Designing a minibinder against a Trm112 family protein

The target is a Trm112 family protein from Ectothiorhodospiraceae, or possibly one domain of it. The site is formed mostly by loops and flanking helices, and mixes hydrophobic with charged side chains.

Target sequence: MDVDPKLLEILVCPLTTVSVRALDEARLLRLNRAIARRELRYHDGSVVEVPLDEALTTTDGRIVYRIDDGIPIMLIERAIPTEYMDNWW

Starting binder, 94 residues: SIKEEILKLKFEIAEILKKDDDSPETLKKIREIKEKIEELRKKIDPSESYAEFLENYSPEAVNLSKEQLIKIFEKMAKNFPEVVKEPLNVLKSQ

The predicted pose of the binder on its target:
Amino acid sequence: MDVDPKLLEILVCPLTTVSVRALDEARLLRLNRAIARRELRYHDGSVVEVPLDEALTTTDGRIVYRIDDGIPIMLIERAIPTEYMDNWW
Amino acid sequence: SIKEEILKLKFEIAEILKKDDDSPETLKKIREIKEKIEELRKKIDPSESYAEFLENYSPEAVNLSKEQLIKIFEKMAKNFPEVVKEPLNVLKSQ
């Protein structure tokens, strides 16, 4: 994981203020399969089209934020809700 | 461009993922593409990465006061003055 641990200590979900942690590789693979099938949407309603390199998730597993090229995208409109993933958390 | 090449590789991963194939051979192929992406990413100027983060975060996502954030950006300005100049001005004008 390329994200600075000190940055992770100060990041929270901008929608819910819940702490974030790294998403595990097994769940990342499942998420990226759903992305490939165009089954996920950002908070702003647009379809997630590009697979995630890495991801952060809220500690309750309800929201994911993409990390691209070591950069977490912590925008409210780019939040990825996970409510439609079966047996997710 | 380097970013265009990375994007092409990410879409190669997407095509593989459509097949719903969890075989070790398929997972290895995905990992190899990810390694190519990692090598390309190392060629990107670090100052571009910091600038990209500063354009892609909500202030609500950072659990720090405005004063703490100004202090961090002032430390960054010693090494990356061009990257933090405008964000720092915006923070101080609030």

All structures here are modeled, so every effect on binding is a prediction rather than a measurement. Each design is built on and compared with the template, the best binder so far.

The first design is L17→I + A61→R. Binder L17 rests against target N32 and R33, while A61 lies on P14 and M74 and makes a backbone hydrogen bond with V12. Following these mutations, predicted binding is greatly reduced. No reliable complex emerges, perhaps because arginine is too large for the alanine's place, and the template stays.

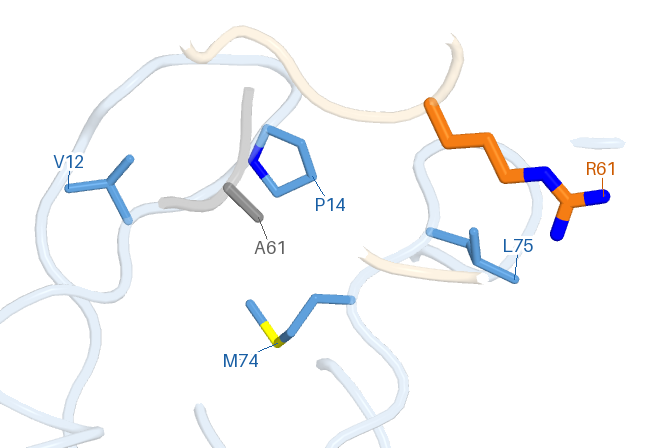
A61→R on the template's pose near V12, P14 and M74, with the old side chain gray, the new one orange and target residues blue. Dashes in these pictures mark polar contacts in a single prediction; some don't hold up in repeat predictions, and the text doesn't count them.

In F53→M + E60→F, the phenylalanine being replaced touches target L7, I71 and P72, and the glutamate touches P14. With both introduced, the computed affinity falls. The binder's placement becomes uncertain; flexible methionine may fill that hydrophobic patch less well than a ring.

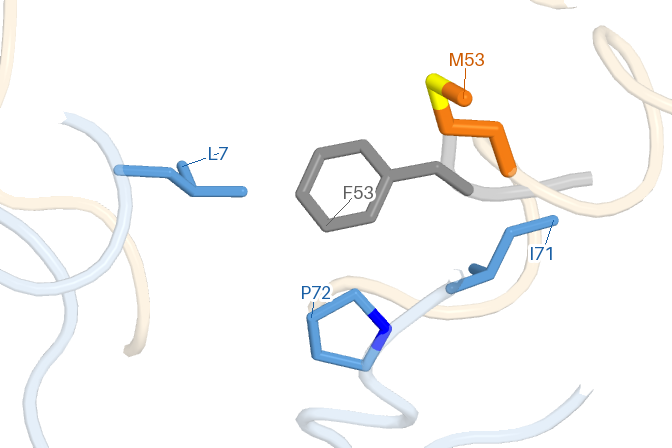
F53→M with target L7, I71 and P72.

Next is S49→A + A61→G. Binder S49 meets target I71, and A61 sits against P14 and M74. The pair sharply weakens predicted binding, leaving no dependable pose. Glycine removes a methyl group and loosens the backbone, so position 61 may need something small but not absent.

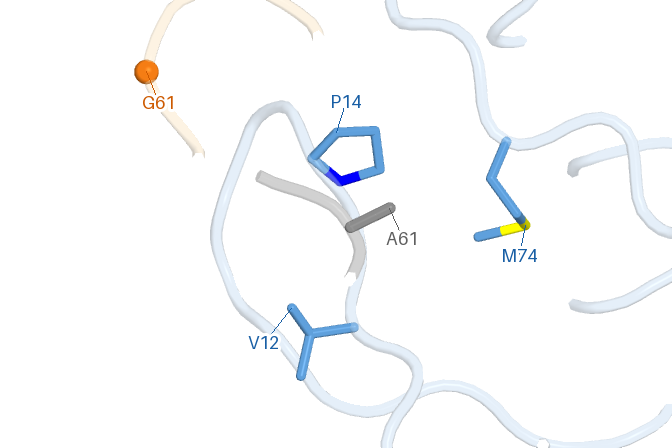
A61→G on the template's pose, beside target V12, P14 and M74.

F53→Y + S58→L alters the ring on target L7, I71 and P72, and a serine that hydrogen-bonds to the backbone of M74 and I76. Assuming the binder acquires both, the complex is expected to be far less stable. The docking is unresolved. A hydroxyl added among hydrophobic residues, or one removed from backbone partners, could be responsible.

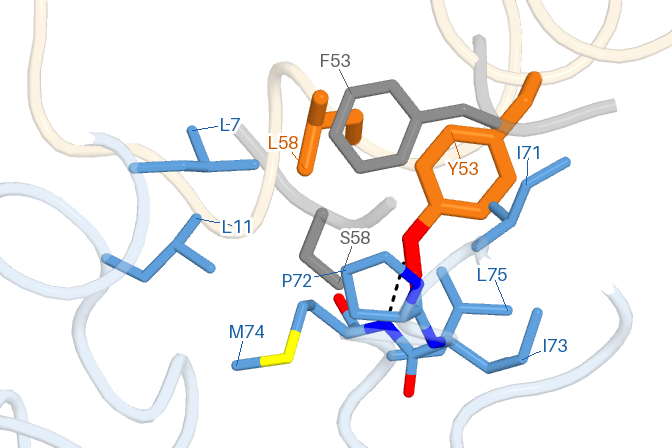
F53→Y + S58→L near target L7, I71, P72 and M74.

The binder is then changed by E38→F + S58→A. Its E38 lies near the like charge of target D2, and S58 bonds to M74 and I76. What follows for predicted binding is impairment. F38 finds no lasting partner, and A58 keeps only the backbone-to-backbone bond with M74. The lost hydroxyl plausibly outweighs any relief from repulsion.

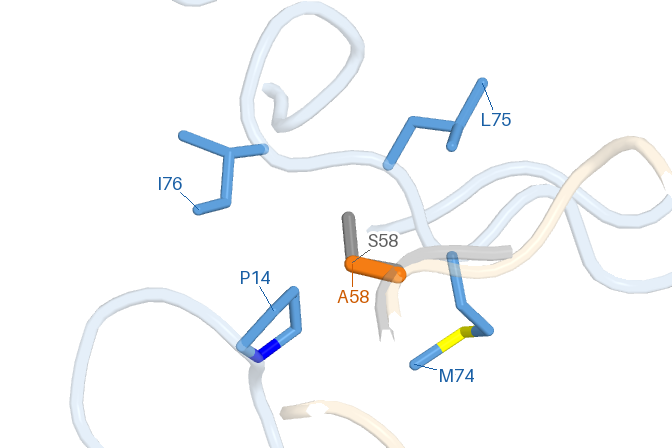
S58→A beside target M74, L75 and I76.

R41→K + S58→F replaces that serine again, along with an arginine that forms salt bridges to target D2 and D53 and leans on D69. Following this change, modeled binding is much reduced, with no convincing pose. Lysine keeps the charge but lacks arginine's broad hydrogen-bonding group, and phenylalanine may crowd the target backbone.

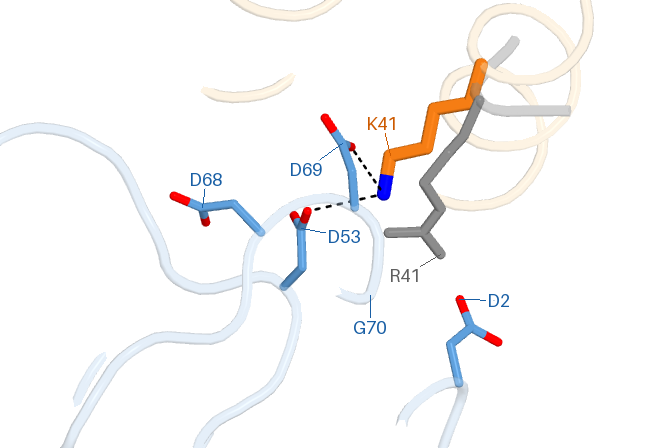
R41→K among target D2, D53 and D69.

In F11→P + R41→E, binder F11 covers target V50, and R41 faces the aspartates. With these introduced, predicted affinity falls steeply, and the binder has no settled position. Both are plausible causes: proline disrupts helices, and glutamate brings negative charge to an acidic cluster.

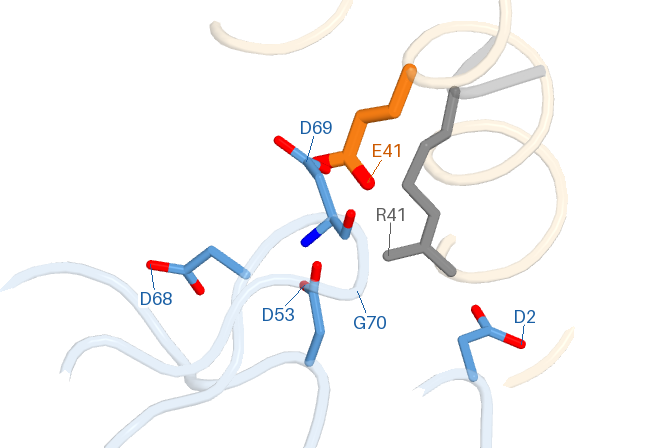
R41→E on the template's pose, facing target D2, D53 and D69.

D22→F + V62→F changes two binder loop residues, one salt-bridged to target R33 and the other touching I10. This greatly weakens computed binding. No trustworthy pose shows why, though the rings may be too bulky for these loops.

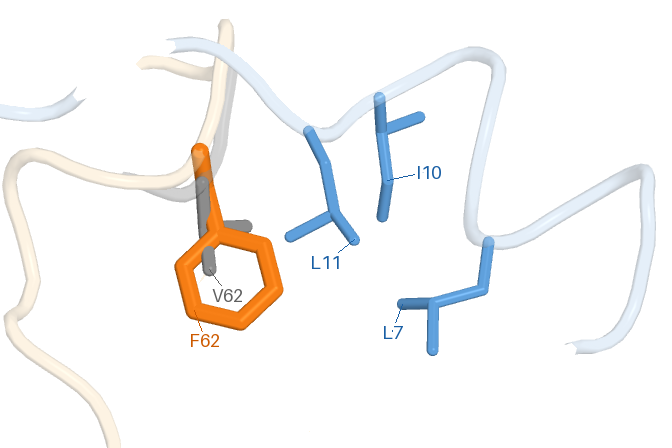
V62→F near target L7, I10 and L11.

In D21→H + L64→F, binder D21 has a hydrogen bond to target R33 involving the backbone, and L64 touches I10. Given both mutations, the modeled complex is less stable. H21 only grazes R33, F64 still meets I10, and binder F53 loses I71. The larger residues seem to add nothing to offset the losses.

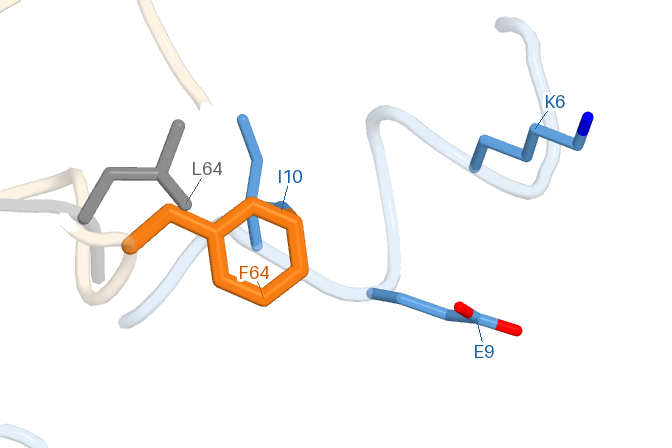
L64→F beside target K6, E9 and I10.

K75→E + F80→Y changes two binder residues with no steady hold on the target. The predicted consequence for binding is enhancement, and this becomes the template. E75 forms a salt bridge with target K6, while Y80 makes no lasting contact. Reversing the charge near a lysine is the likelier cause, although neither mutation is tested alone.

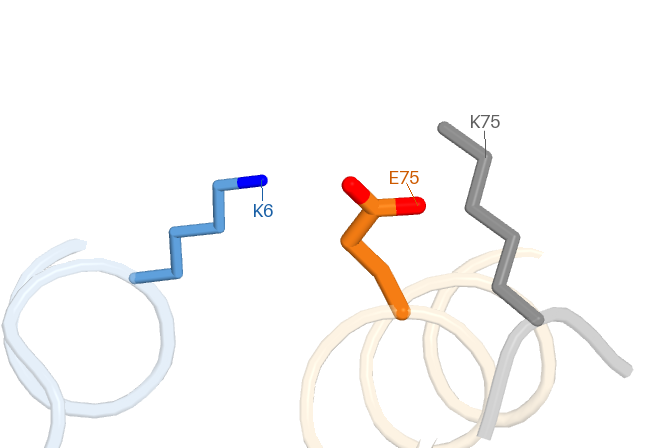
K75→E and target K6, with the old binder laid onto the new pose.

Next comes N56→D + M76→E. Binder N56 now brushes target M74 and L75, and M76 lies against D4. Following the mutations, predicted binding is reduced. D56 contacts L75, E76 forms a salt bridge with K6, and binder F53 trades I71 for M74. Another acid may be redundant at K6 and unwelcome near D4.

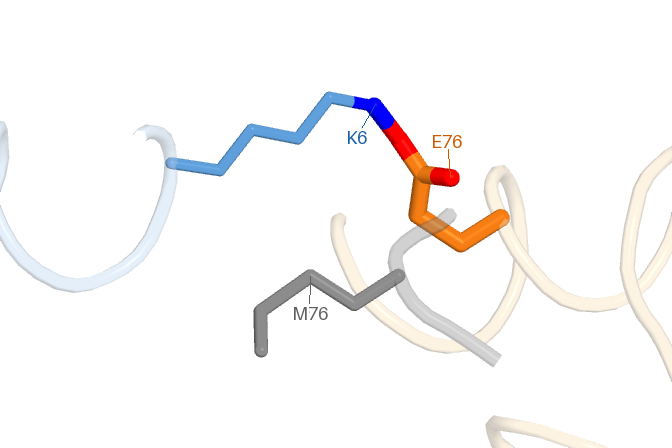
M76→E and target K6, with the old binder laid onto the new pose.

E60→A + M76→Y replaces residues touching target P14 and D4, respectively. With these in place, the expected affinity falls. A60 retains P14, but Y76 makes no steady contact. Binder D20 gains target R37, while S58 loses its bond to I76. Methionine may suit position 76 better than either an acid or a rigid ring.

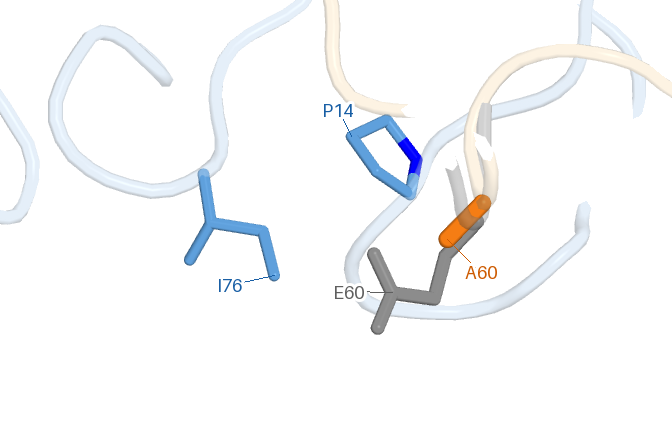
E60→A beside target P14 and I76.

In R41→H + V62→L, the arginine currently pairs with target D53 and E54 and touches D69, while the valine skims I10 and L11. The combination weakens predicted binding. H41 hydrogen-bonds to D53 and D69 without salt bridges, L62 disengages, and binder S49, F53 and S58 lose contacts. Shorter, mostly neutral histidine is probably a poor match for these acids.

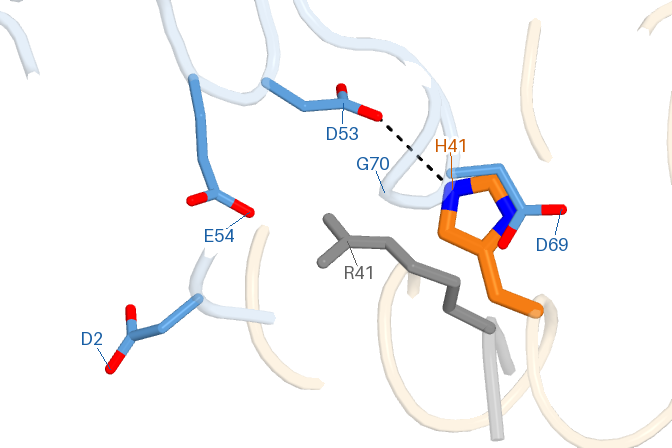
R41→H among target D53, E54 and D69.

F11→R + Y57→E exchanges the binder ring on target V50 and another that lightly meets M74 and L75. Assuming both changes, the complex is predicted to be much less stable. No clear pose remains, possibly because both put charge against hydrophobic surface.

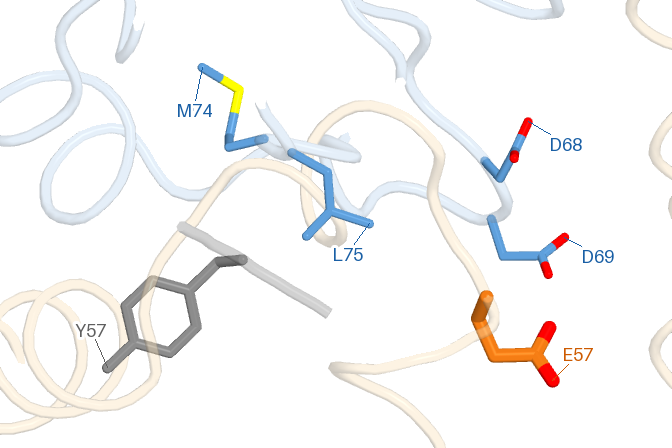
Y57→E on the template's pose, near target M74 and L75.

The binder is next changed by F11→Y + F53→V. Its F11 lies on target V50, and F53 spans L7, L11, I71 and P72. The computed result is severe impairment of binding, without a credible pose. Valine is probably too short for that patch; as methionine and tyrosine also appear only in weaker predictions, phenylalanine's shape and lack of polarity may both matter.

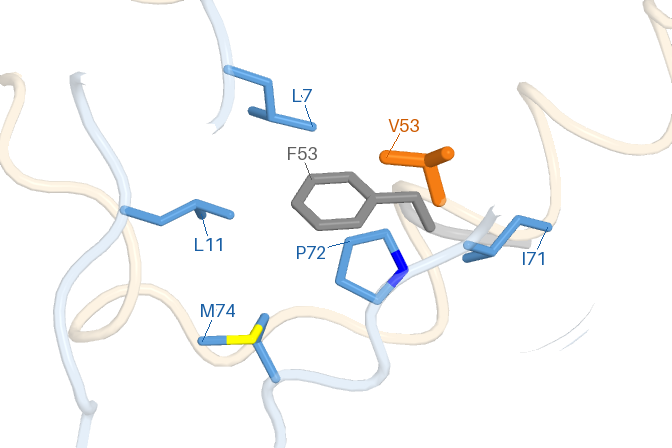
F53→V with target L7, L11, I71 and P72.

D22→V + P59→R removes the aspartate paired with target R33 and a proline with no steady contact. Following these mutations, predicted binding is enhanced, and the design becomes the template. V22 lies against R33, and R59 just reaches L75. The binder shifts: its K10 settles onto target D53, Y50 onto I71 and F53 onto M74, while F53 leaves L7 and S58 gives up its bonds to M74 and I76. The gain may come from this reseating. Since D22→F belonged to a much weaker prediction, hydrophobicity at position 22 is no guarantee.

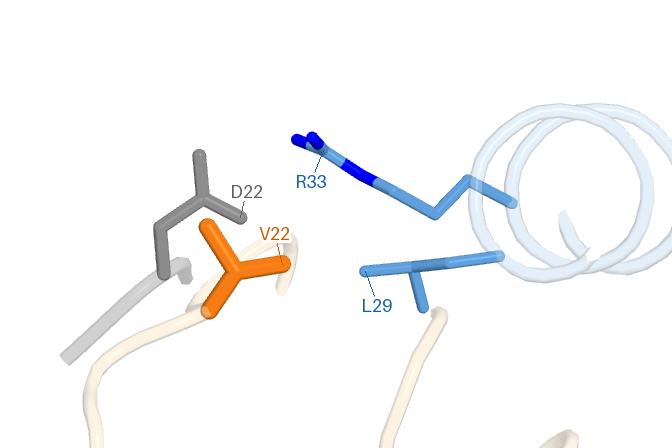
D22→V beside target L29 and R33.

In K10→L + F11→L, binder K10 touches target V50 and forms salt bridges with D53 and D68, but lies near positively charged R66; F11 covers V50. With the leucines introduced, modeled affinity rises, and both are carried forward. L10 fits against V50, P51 and D53, while L11 only brushes E49 and P51. Binder K3 and I44 gain target D69, and L17 gains L29. Better hydrophobic fit and relief from R66 may outweigh the lost salt bridges.

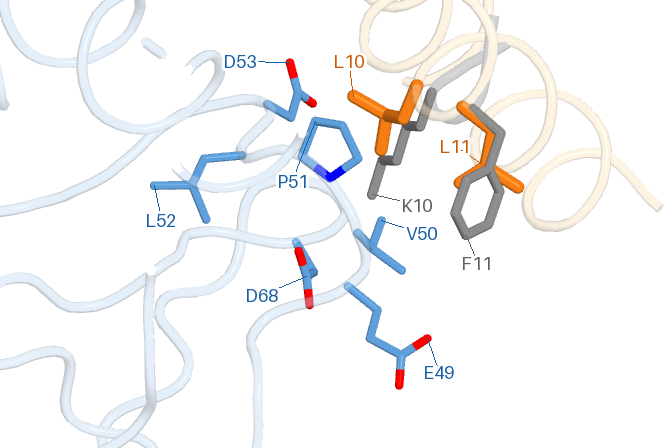
K10→L + F11→L along target E49, V50, P51 and D53.

K34→L + N63→K replaces a lysine salt-bridged to target E25 and an asparagine in slight contact with L15 and T17. This greatly weakens predicted binding and leaves the pose undetermined. Losing the E25 pairing is one possible reason, but the added lysine could equally be at fault.

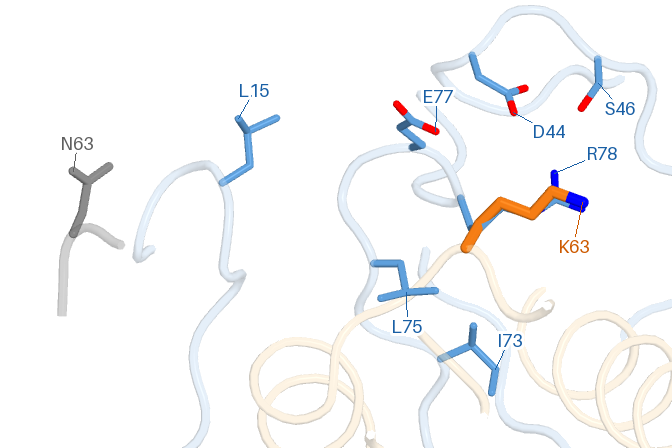
N63→K on the template's pose, near target L15, I73 and L75.

The best design overall carries K10→L + F11→L + D22→V + P59→R + K75→E + F80→Y. It is predicted to bind far better than the starting binder, and its interface is modeled with confidence.

Final binder: SIKEEILKLLLEIAEILKKDDVSPETLKKIREIKEKIEELRKKIDPSESYAEFLENYSREAVNLSKEQLIKIFEEMAKNYPEVVKEPLNVLKSQ

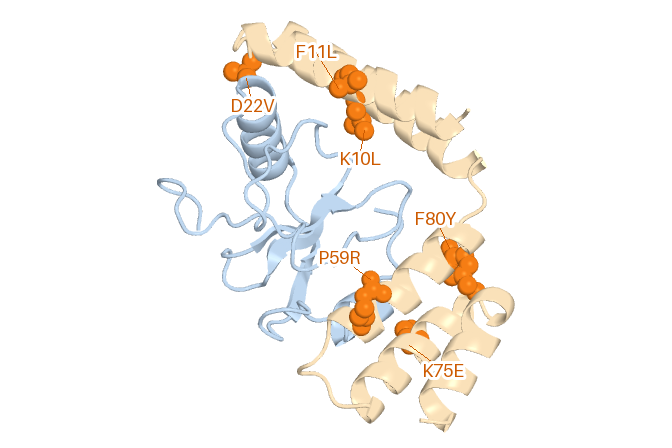
The final complex, with the target pale blue, the binder pale orange and side chains that differ from the start as orange spheres.

For this target, the predictions favor hydrophobic side chains of well-matched size, surrounded by complementary charges. Binder F53 lies on target I71, P72 and M74, Y57 on L11, P14 and M74, and little A61 on P14. Aliphatic L7, L10 and A14 cover target V50 and P51, while L17 and V22 meet the helix bearing R33. Binder I72, E75 and M76 cover the patch around target L7 and I10; E75 touches K6 but no longer forms its salt bridge, and lies near the like charge of D4.

The favored charges are arginine at binder position 41 for target D2, D53 and E54, lysines at 3 and 34 for D69 and E25, and aspartate at 20 for R33 and R37. Binder Y57 and E60 also hydrogen-bond to the target backbone at V12 and I76.

Because mutations come in pairs, individual blame remains uncertain. Still, the predictions argue against replacing binder F53, R41, S58, A61 or M76, enlarging the loop residues at 62 and 64, or putting charge or proline on the hydrophobic face. A salt bridge alone is a poor guide: designs that give some up can improve in the models, apparently when the surrounding surfaces fit better.